Design review of a nanobody against D,D-heptose 1,7-bisphosphate phosphatase

The target is D,D-heptose 1,7-bisphosphate phosphatase from a Saprospiraceae bacterium. The site is a largely helical surface with a short stretch of strand and adjoining loops, where aromatic side chains lie among polar and charged ones.

Target sequence: MILKSSDKSPFCLFMDRDGVINELLPGDYVKNISEFHFRENVLTGLAKLTQLTPYLFIITNQQGIGKGIMSETDLFLVHQYMSEQIIKYGGQLAGIYHCPHLESDDCPCRKPKTGMIEKIYFDFPEILDYPKLLIGDSATDLELGIKIGASCFGMRHGHNTLANWSGYESIEVHQFDEFVEHCIRLENGSTI

The binder is a nanobody of 114 residues, starting from this sequence: QVQLVETGGGLVQPGGSLRLSCTASGFAVRFHPMTWYRQAPGKQRELVAVISSDDSDTNYTDSVRGRFTISRDNTKNMVYLQMNSLKPEDTAVYYCNVGNFNSWGQGTQVTVSS

Here is the predicted structure of the unmutated complex.
């Protein structure tokens, strides 16, 4: 899997939040700032990724809203804190998109459905033909990545040892800075 | 290109009202929570109000709760802040924002003075 950024289009990165950006709360949801903890090297890694592309997106299923465990405003305050810390460390997100629904709602936006990606394409129509990378910590994320033609990365951590994505072509990483190194090498050594 | 243009500010007496408007382009307001911030001279920007993407949830900083109302018109891609019972402490430059885009307009000046 090789990408070149040279004098062509920058790549677009779609990132899961829980288990990639922040520490997963097993069996629970991050509902406030005190429960939100960046994973190791994420803040510095995002700063590096920002130097490679302006198109860094978070796409996150947030079923806790549909369950009534937290509000849209609660999620906004968590994401405001997250964004402020990312900016403080030199990173910059292009956008954050979430699905608040229950899985049983059968909505168009809950991953692996493409509705959040379609919102991104509406907001950023220039990226439709740009190379795409996706990183997530579940088969649901990787399925989405395949659907949209992205090159996929699976984040393995201590809370997803049972996650099986062997049916989806991907590169497995165990730390965020390992993923960032892949992005740097692709940017320096390839054209897509 | 995300752009946010605030209008409707001005000079008003204490107890008066103003309605601020924010015209957004380069993204769909209906997809995002939208916010108003304000910045008084010599102070950091502070969150004033937030409205969820589906309008089901709003929140306000304590000093404006009950006096200010955030709303939006998704068909016009606009956000509003109705400000009632204005106080001198509300004097500031007001900005609308979608927090995850880190794009700021010039804002609109609100001055509450007798």
């Amino acid at each position: 899997m090789i990408l070149k950024s040279s004098d062509k289009s920058p790549f677009c990165l779609f990132m899961d939040r829980d288990g990639v950006i922040n520490e997963l709360l097993p069996g629970d949801y991050v509902k406030n700032i005190s429960e939100f903890h960046f994973r190791e090297n994420v803040l510095t890694g995002l700063a590096k990724l920002t130097q490679l592309t302006p198109y860094l997106f978070i796409i996150t299923n947030q079923q806790g809203i549909g369950k009534g465990i937290m509000s849209e405003t609660d999620l906004f305050l968590v994401h405001q804190y997250m964004s402020e810390q990312i900016i403080k460390y030199g990173g910059q997100l292009a956008g954050i998109y979430h699905c608040p629904h229950l899985e049983s709602d059968d909505c168009p936006c809950r991953k692996p459905k493409t509705g959040m990606i379609e919102k991104i394409y509406f907001d950023f129509p220039e990226i439709l033909d740009y190379p795409k990378l996706l990183i997530g910590d579940s088969a649901t994320d990787l399925e989405l990545g395949i659907k949209i033609g992205a090159s996929c990365f699976g984040m393995r951590h201590g809370h997803n040892t049972l996650a099986n994505w062997s049916g989806y072509e991907s590169i497995e990483v165990h730390q965020f800075d390992e993923f960032v190194e892949h992005c740097i090498r692709l940017e320096n050594g390839s054209t897509i | 290109q995300v752009q946010l243009v605030e209008t409707g500010g001005g000079l008003v007496q204490p107890g008066g009202s103003l309605r601020l408007s924010c015209t957004a382009s380069g993204f769909a307001v209906r997809f995002h929570p939208m916010t108003w911030y304000r910045q008084a001279p010599g102070k950091q920007r502070e969150l004033v109000a937030v409205i969820s993407s589906d309008d089901s949830d709003t929140n306000y900083t304590d000093s404006v709760r009950g006096r200010f109302t955030i709303s939006r018109d998704n068909t016009k891609n606009m956000v509003y802040l109705q400000m009632n019972s204005l106080k001198p402490e509300d004097t500031a430059v007001y900005y609308c924002n979608v927090g995850n885009f880190n794009s700021w307009g010039q804002g609109t000046q609100v001055t509450v003075s007798s």

Every structure and binding outcome described here comes from computation, and none has been measured. Numbering runs sequentially along each chain and follows no antibody scheme.

In the starting model, the binder's CDR1 loop lies against target Tyr97, Lys119, Phe122 and Asp123 and extends to Phe76. CDR2 meets target Ser71, Glu72, Thr73 and Phe76, while CDR3 reaches Ile87, Gly95, Ile96 and Phe124. Each variant is made from, and compared with, the parent sequence, meaning the best design up to that point.

1. Serine 52 to asparagine, in CDR2, is evaluated for its effect on binding, and the prediction is strongly unfavorable. Binder Ser52 rests against target Glu72, whereas the asparagine variant cannot be placed reliably on the target. The larger amide may not fit the space that serine occupies, and serine stays.

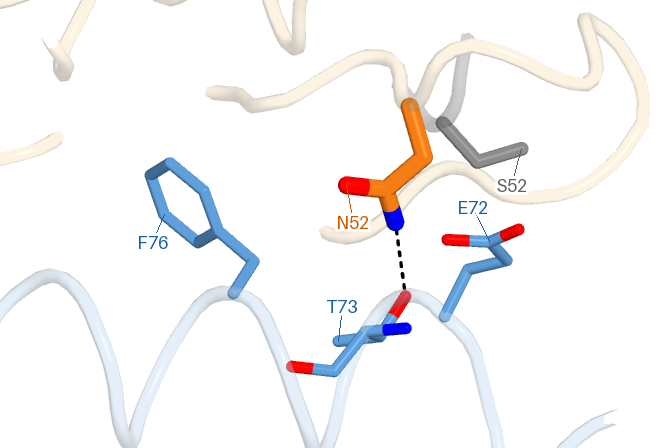
Serine 52 to asparagine, with the old side chain in gray, the new one in orange, and target Glu72, Thr73 and Phe76 in blue. Here and below, any dashes link polar atoms that lie close in one sampled model; the description keeps to bonds found in a majority of the models.

2. The binder carrying phenylalanine 31 to tryptophan, in CDR1, is predicted to underperform the parent sequence. Binder Phe31 lies against target Lys119, Phe122 and Asp123, and tryptophan keeps Lys119 and Phe122 but loses Asp123. A close approach of like charges, binder Asp54 and target Glu72, also disappears without rescuing the variant. The bulkier indole may sit less well here, and the edit is dropped.

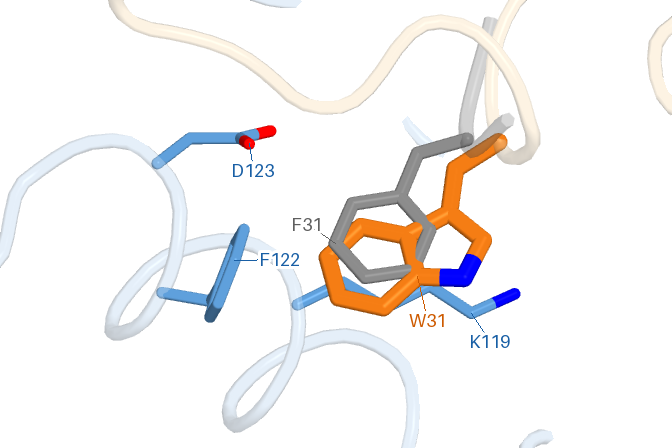
Phenylalanine 31 to tryptophan, beside target Lys119, Phe122 and Asp123.

3. In terms of predicted binding, histidine 32 to valine, in CDR1, is a large step backward. Binder His32 contacts target Tyr97 and hydrogen bonds to Asp123. Valine has neither a ring nor a side-chain donor, which may be why no dependable bound arrangement emerges. Histidine is retained.

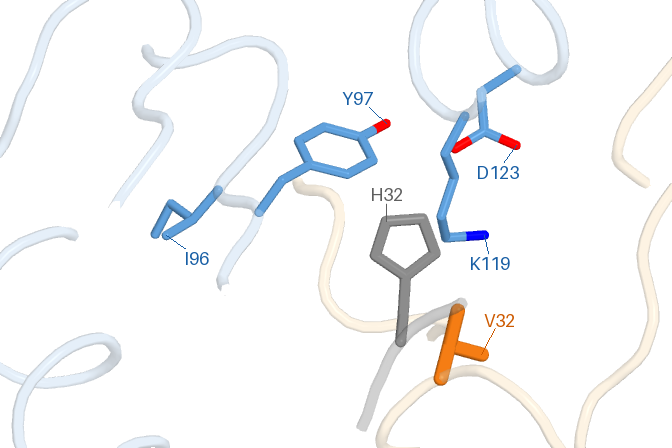
Histidine 32 to valine, with target Ile96, Tyr97, Lys119 and Asp123.

4. For asparagine 102 to lysine, in CDR3, the computed call is strongly unfavorable. Both side chains touch target Ile87, but the variant loses the hydrogen bond from binder Asn100 to the backbone of target Ile96. A long, charged side chain beside a hydrophobic residue may unsettle the loop, so the cost need not come from that bond alone. The parent sequence stands.

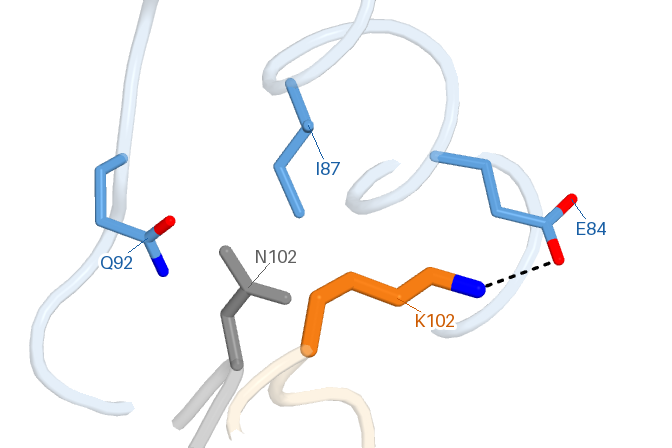
Asparagine 102 to lysine, near target Glu84, Ile87 and Gln92.

5. With aspartate 57 to threonine, in CDR2, the binder falls far short of the parent sequence in modelled binding. Binder Asp57 hydrogen bonds to target Ser71 and Thr73, including the Thr73 backbone. The variant has no trustworthy placement, plausibly because neutral threonine cannot reproduce a network built around a carboxylate. Aspartate stays.

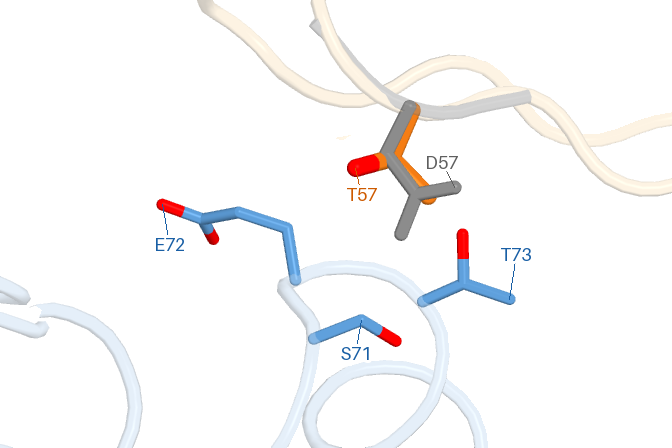
Aspartate 57 to threonine, overlaid on the parent's pose, with target Ser71, Glu72 and Thr73.

6. In predicted binding, phenylalanine 101 to glycine, in CDR3, is a major loss. Binder Phe101 meets target Phe124 in the parent sequence, while the glycine variant finds no well-defined position on the target. Glycine both removes the side chain and loosens the backbone, and either could contribute. The edit is discarded.

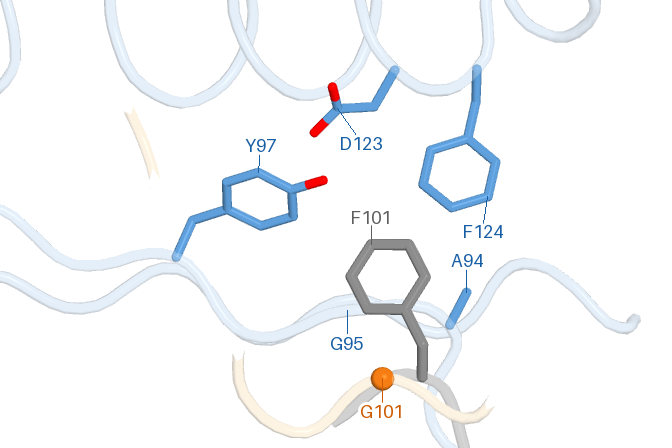
Phenylalanine 101 to glycine, with target Ala94, Gly95, Tyr97, Asp123 and Phe124.

7. Histidine 32 to serine is assessed next, and the predicted effect is strongly unfavorable. The model no longer settles on a complex, so no replacement can be seen for the histidine's contacts with target Tyr97 and Asp123. Serine can donate a hydrogen bond but is much shorter. Together with valine, it suggests that the position needs the reach and shape of the polar ring, and His32 remains.

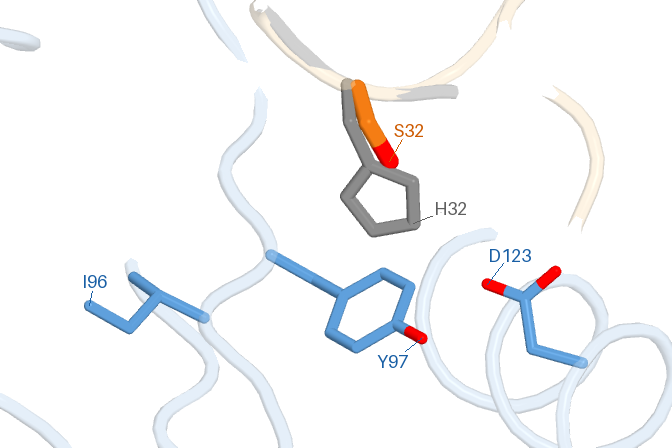
Histidine 32 to serine, overlaid on the parent's pose, with target Ile96, Tyr97 and Asp123.

8. The binder carrying proline 33 to phenylalanine, in CDR1, is predicted to outperform the parent sequence. Proline touches only target Phe76, whereas phenylalanine keeps that contact and extends to Glu72 and His98. The larger ring probably covers partly aromatic surface that proline leaves open. The gain comes despite loss of the hydrogen bond from binder Asn100 to the target Ile96 backbone, so that bond appears dispensable. This variant becomes the parent sequence.

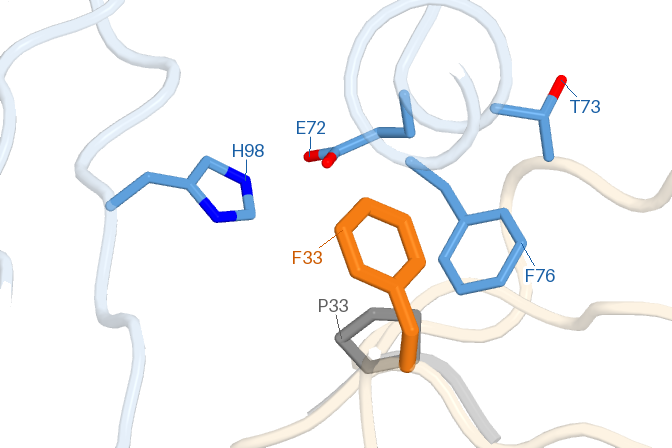
Proline 33 to phenylalanine, with target Glu72, Thr73, Phe76 and His98.

9. Phenylalanine 31 to tryptophan, now alongside binder Phe33, is a large step backward in computed binding. Tryptophan keeps the packing against target Lys119 and Phe122, and a hydrogen bond to Asp123 replaces the packing there. These contacts look reasonable and do not explain the drop. Phe31 is kept.

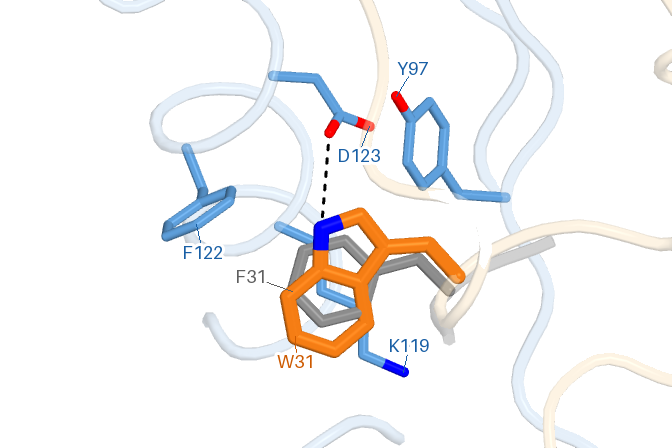
Phenylalanine 31 to tryptophan, with target Tyr97, Lys119, Phe122 and Asp123.

10. For phenylalanine 33 to leucine, the prediction is strongly unfavorable. Leucine still touches target Glu72 and Phe76 but no longer reaches His98. Elsewhere, binder Phe31 loses target Asp123, binder Val50 loses target Thr73, and binder Asp54 is no longer close to target Glu72. Hydrophobicity alone seems insufficient here, with the length and flat face of the ring likely to matter. Phe33 stays.

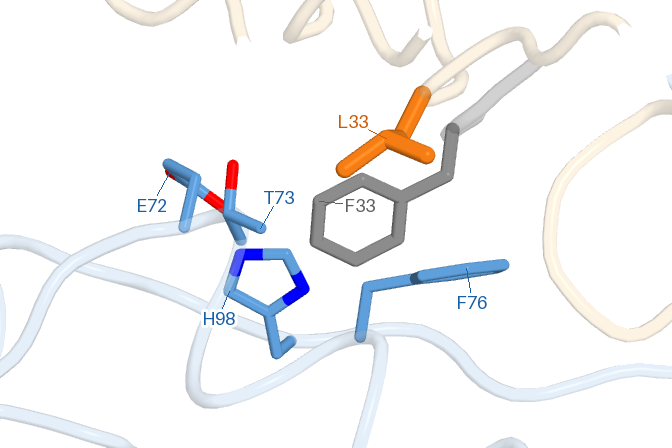
Phenylalanine 33 to leucine, with target Glu72, Thr73, Phe76 and His98.

11. With threonine 35 to isoleucine, at the end of CDR1, the binder is expected to bind far less well than the parent sequence. Either residue lies against target Phe76, but the variant loses the contact between binder Val50 and target Thr73. Extra bulk or the missing hydroxyl may shift the neighboring packing, although so small a change in contacts hardly accounts for the size of the loss. Threonine is retained.

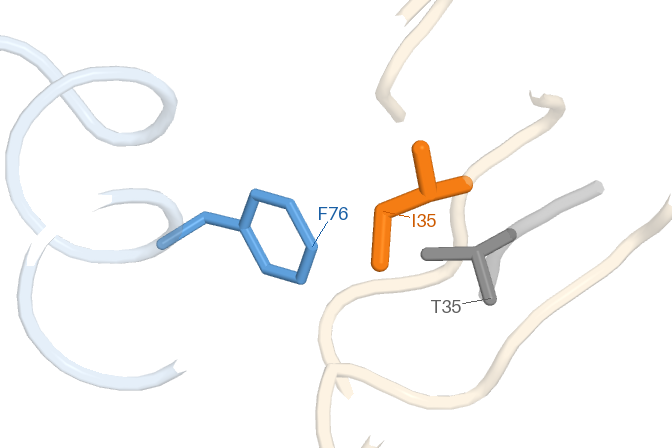
Threonine 35 to isoleucine, beside target Phe76.

12. In terms of predicted binding, phenylalanine 101 to arginine is an improvement over the parent sequence. By this stage binder Phe101 lies against target Ala94 and Gly95, and the arginine makes no persistent contact with the target, so the contacts leave the gain unexplained. Arginine may suit a partly exposed position while avoiding the backbone freedom that glycine brings. Arg101 is carried forward with Phe33.

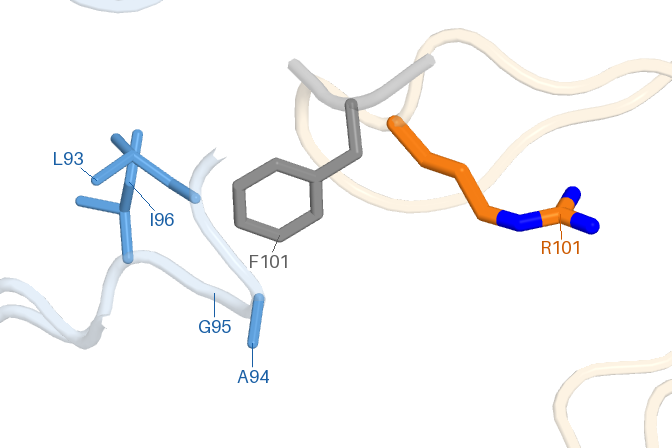
Phenylalanine 101 to arginine, with target Leu93, Ala94, Gly95 and Ile96.

13. Phenylalanine 31 to tryptophan is evaluated with binder Phe33 and Arg101 in place, and the computed call is strongly unfavorable. Tryptophan holds target Lys119 and Phe122 and gives up Asp123. It has now fared worse in three backgrounds, with or without an Asp123 contact, which points to its size or shape as the likelier problem. The parent sequence is unchanged.

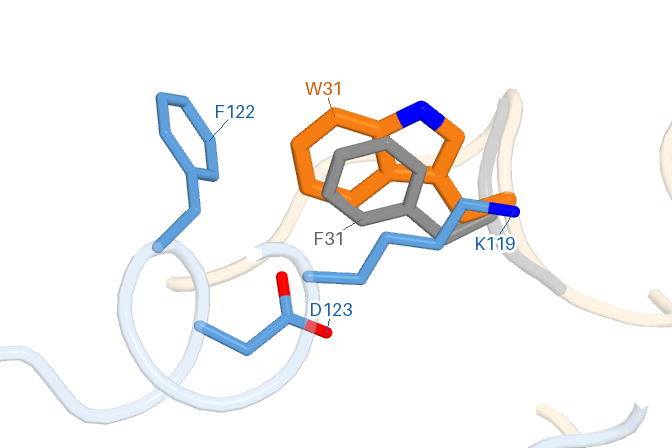
Phenylalanine 31 to tryptophan, next to target Lys119, Phe122 and Asp123.

14. The binder carrying serine 52 to glutamine is predicted to underperform the parent sequence by a wide margin. Where serine sits against target Glu72, glutamine leaves the whole placement of the binder uncertain. As with asparagine, crowding is a reasonable inference, and serine is kept.

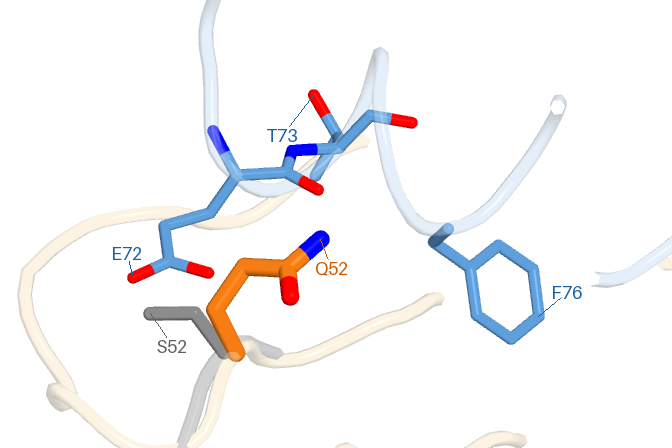
Serine 52 to glutamine, overlaid on the parent's pose, with target Glu72, Thr73 and Phe76.

15. In modelled binding, asparagine 100 to phenylalanine, in CDR3, improves on the parent sequence. Binder Asn100 now touches target His79 and Ile96, without its original hydrogen bond. Phenylalanine keeps both neighbors and adds Phe76 and Gln80, probably filling the space between helix and strand more fully. Binder Phe27 also gains contact with target Phe124, and binder Arg101 forms a hydrogen bond to the backbone of target Ala94. Phe100 joins the parent sequence.

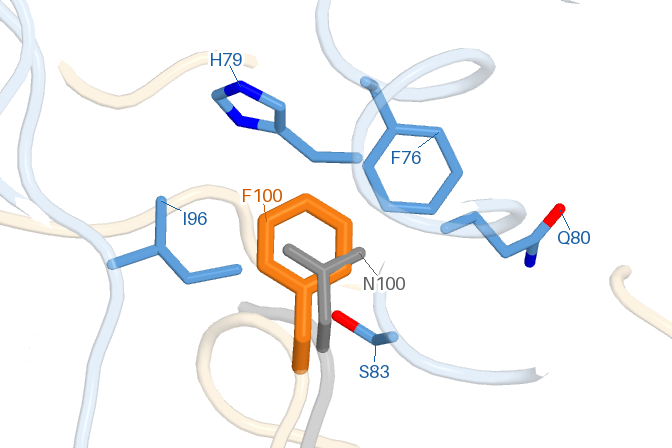
Asparagine 100 to phenylalanine, with target Phe76, His79, Gln80, Ser83 and Ile96.

16. For arginine 30 to methionine, in CDR1, the predicted effect is neutral. Binder Arg30 only grazes target Phe122, and methionine makes no lasting contact, as suits a position at the rim of the interface. Binder Val50 picks up target Thr73 without evident benefit. The edit is not carried forward.

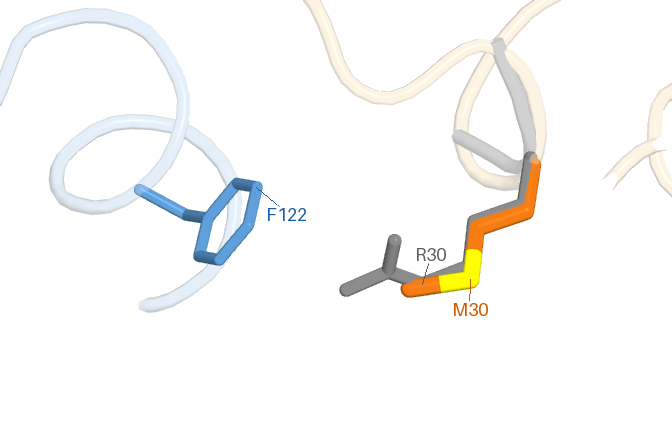
Arginine 30 to methionine, near target Phe122.

17. With serine 52 to lysine, the binder falls far below the parent sequence in predicted binding. A positive charge might seem a good partner for target Glu72, which serine touches, yet the variant yields no credible bound structure. Asparagine, glutamine and lysine are all larger than serine, so limited room is an explanation that fits all three. Ser52 stays.

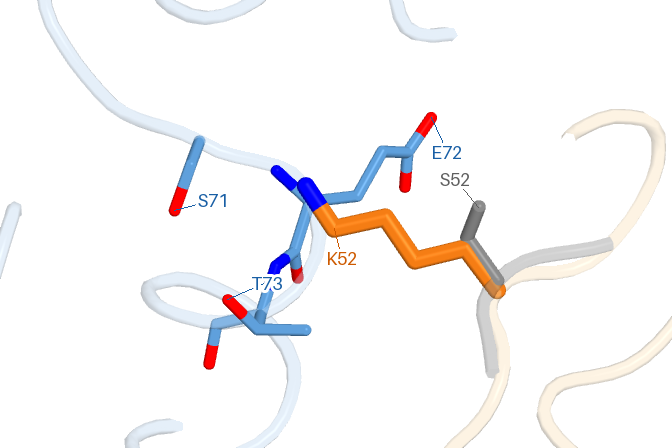
Serine 52 to lysine, overlaid on the parent's pose, with target Ser71, Glu72 and Thr73.

The best design is variant 15, which combines proline 33 to phenylalanine, phenylalanine 101 to arginine and asparagine 100 to phenylalanine. It is predicted to bind far better than the starting nanobody, and its interface is modelled with confidence.

Final sequence: QVQLVETGGGLVQPGGSLRLSCTASGFAVRFHFMTWYRQAPGKQRELVAVISSDDSDTNYTDSVRGRFTISRDNTKNMVYLQMNSLKPEDTAVYYCNVGFRNSWGQGTQVTVSS

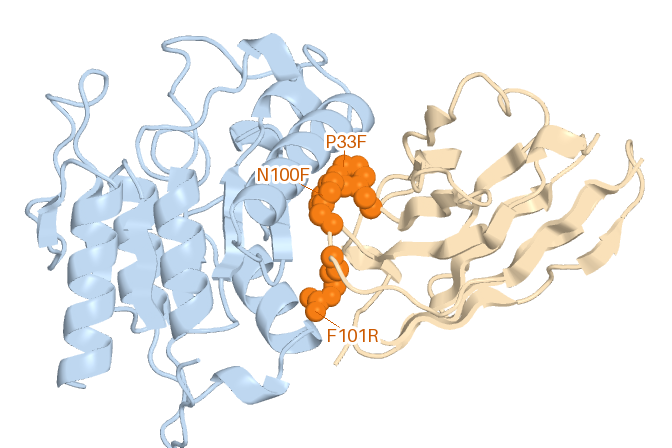
The whole final complex, with the target in pale blue, the binder in pale orange and the side chains that differ from the start as orange spheres.

Against this target, the predictions favor aromatic packing around target Phe76. Binder Phe33 meets it while reaching target Glu72 and His98, and binder Phe100 meets it while reaching target His79, Gln80 and Ile96. Binder Thr35, Val50 and framework Leu47 complete the patch, and framework Tyr37 hydrogen bonds to target Gln80 nearby.

They also favor keeping the polar anchors that flank this patch: aspartate at binder position 57 for target Ser71 to Thr73, and histidine at 32 for target Tyr97 and Asp123. Among the residues tried, binder position 31 does best with phenylalanine against target Lys119 and Phe122, and position 52 with a small serine against target Glu72. Arginine is preferred at binder position 101, for uncertain reasons, while position 30 tolerates methionine without gain.

The binder edits to avoid, on these predictions, are larger side chains at 52, tryptophan at 31, small residues at 32, leucine at 33, isoleucine at 35, threonine at 57, glycine at 101 and lysine at 102. Added bulk is most readily explained as a benefit where it reaches new target surface, as it does at 33 and 100.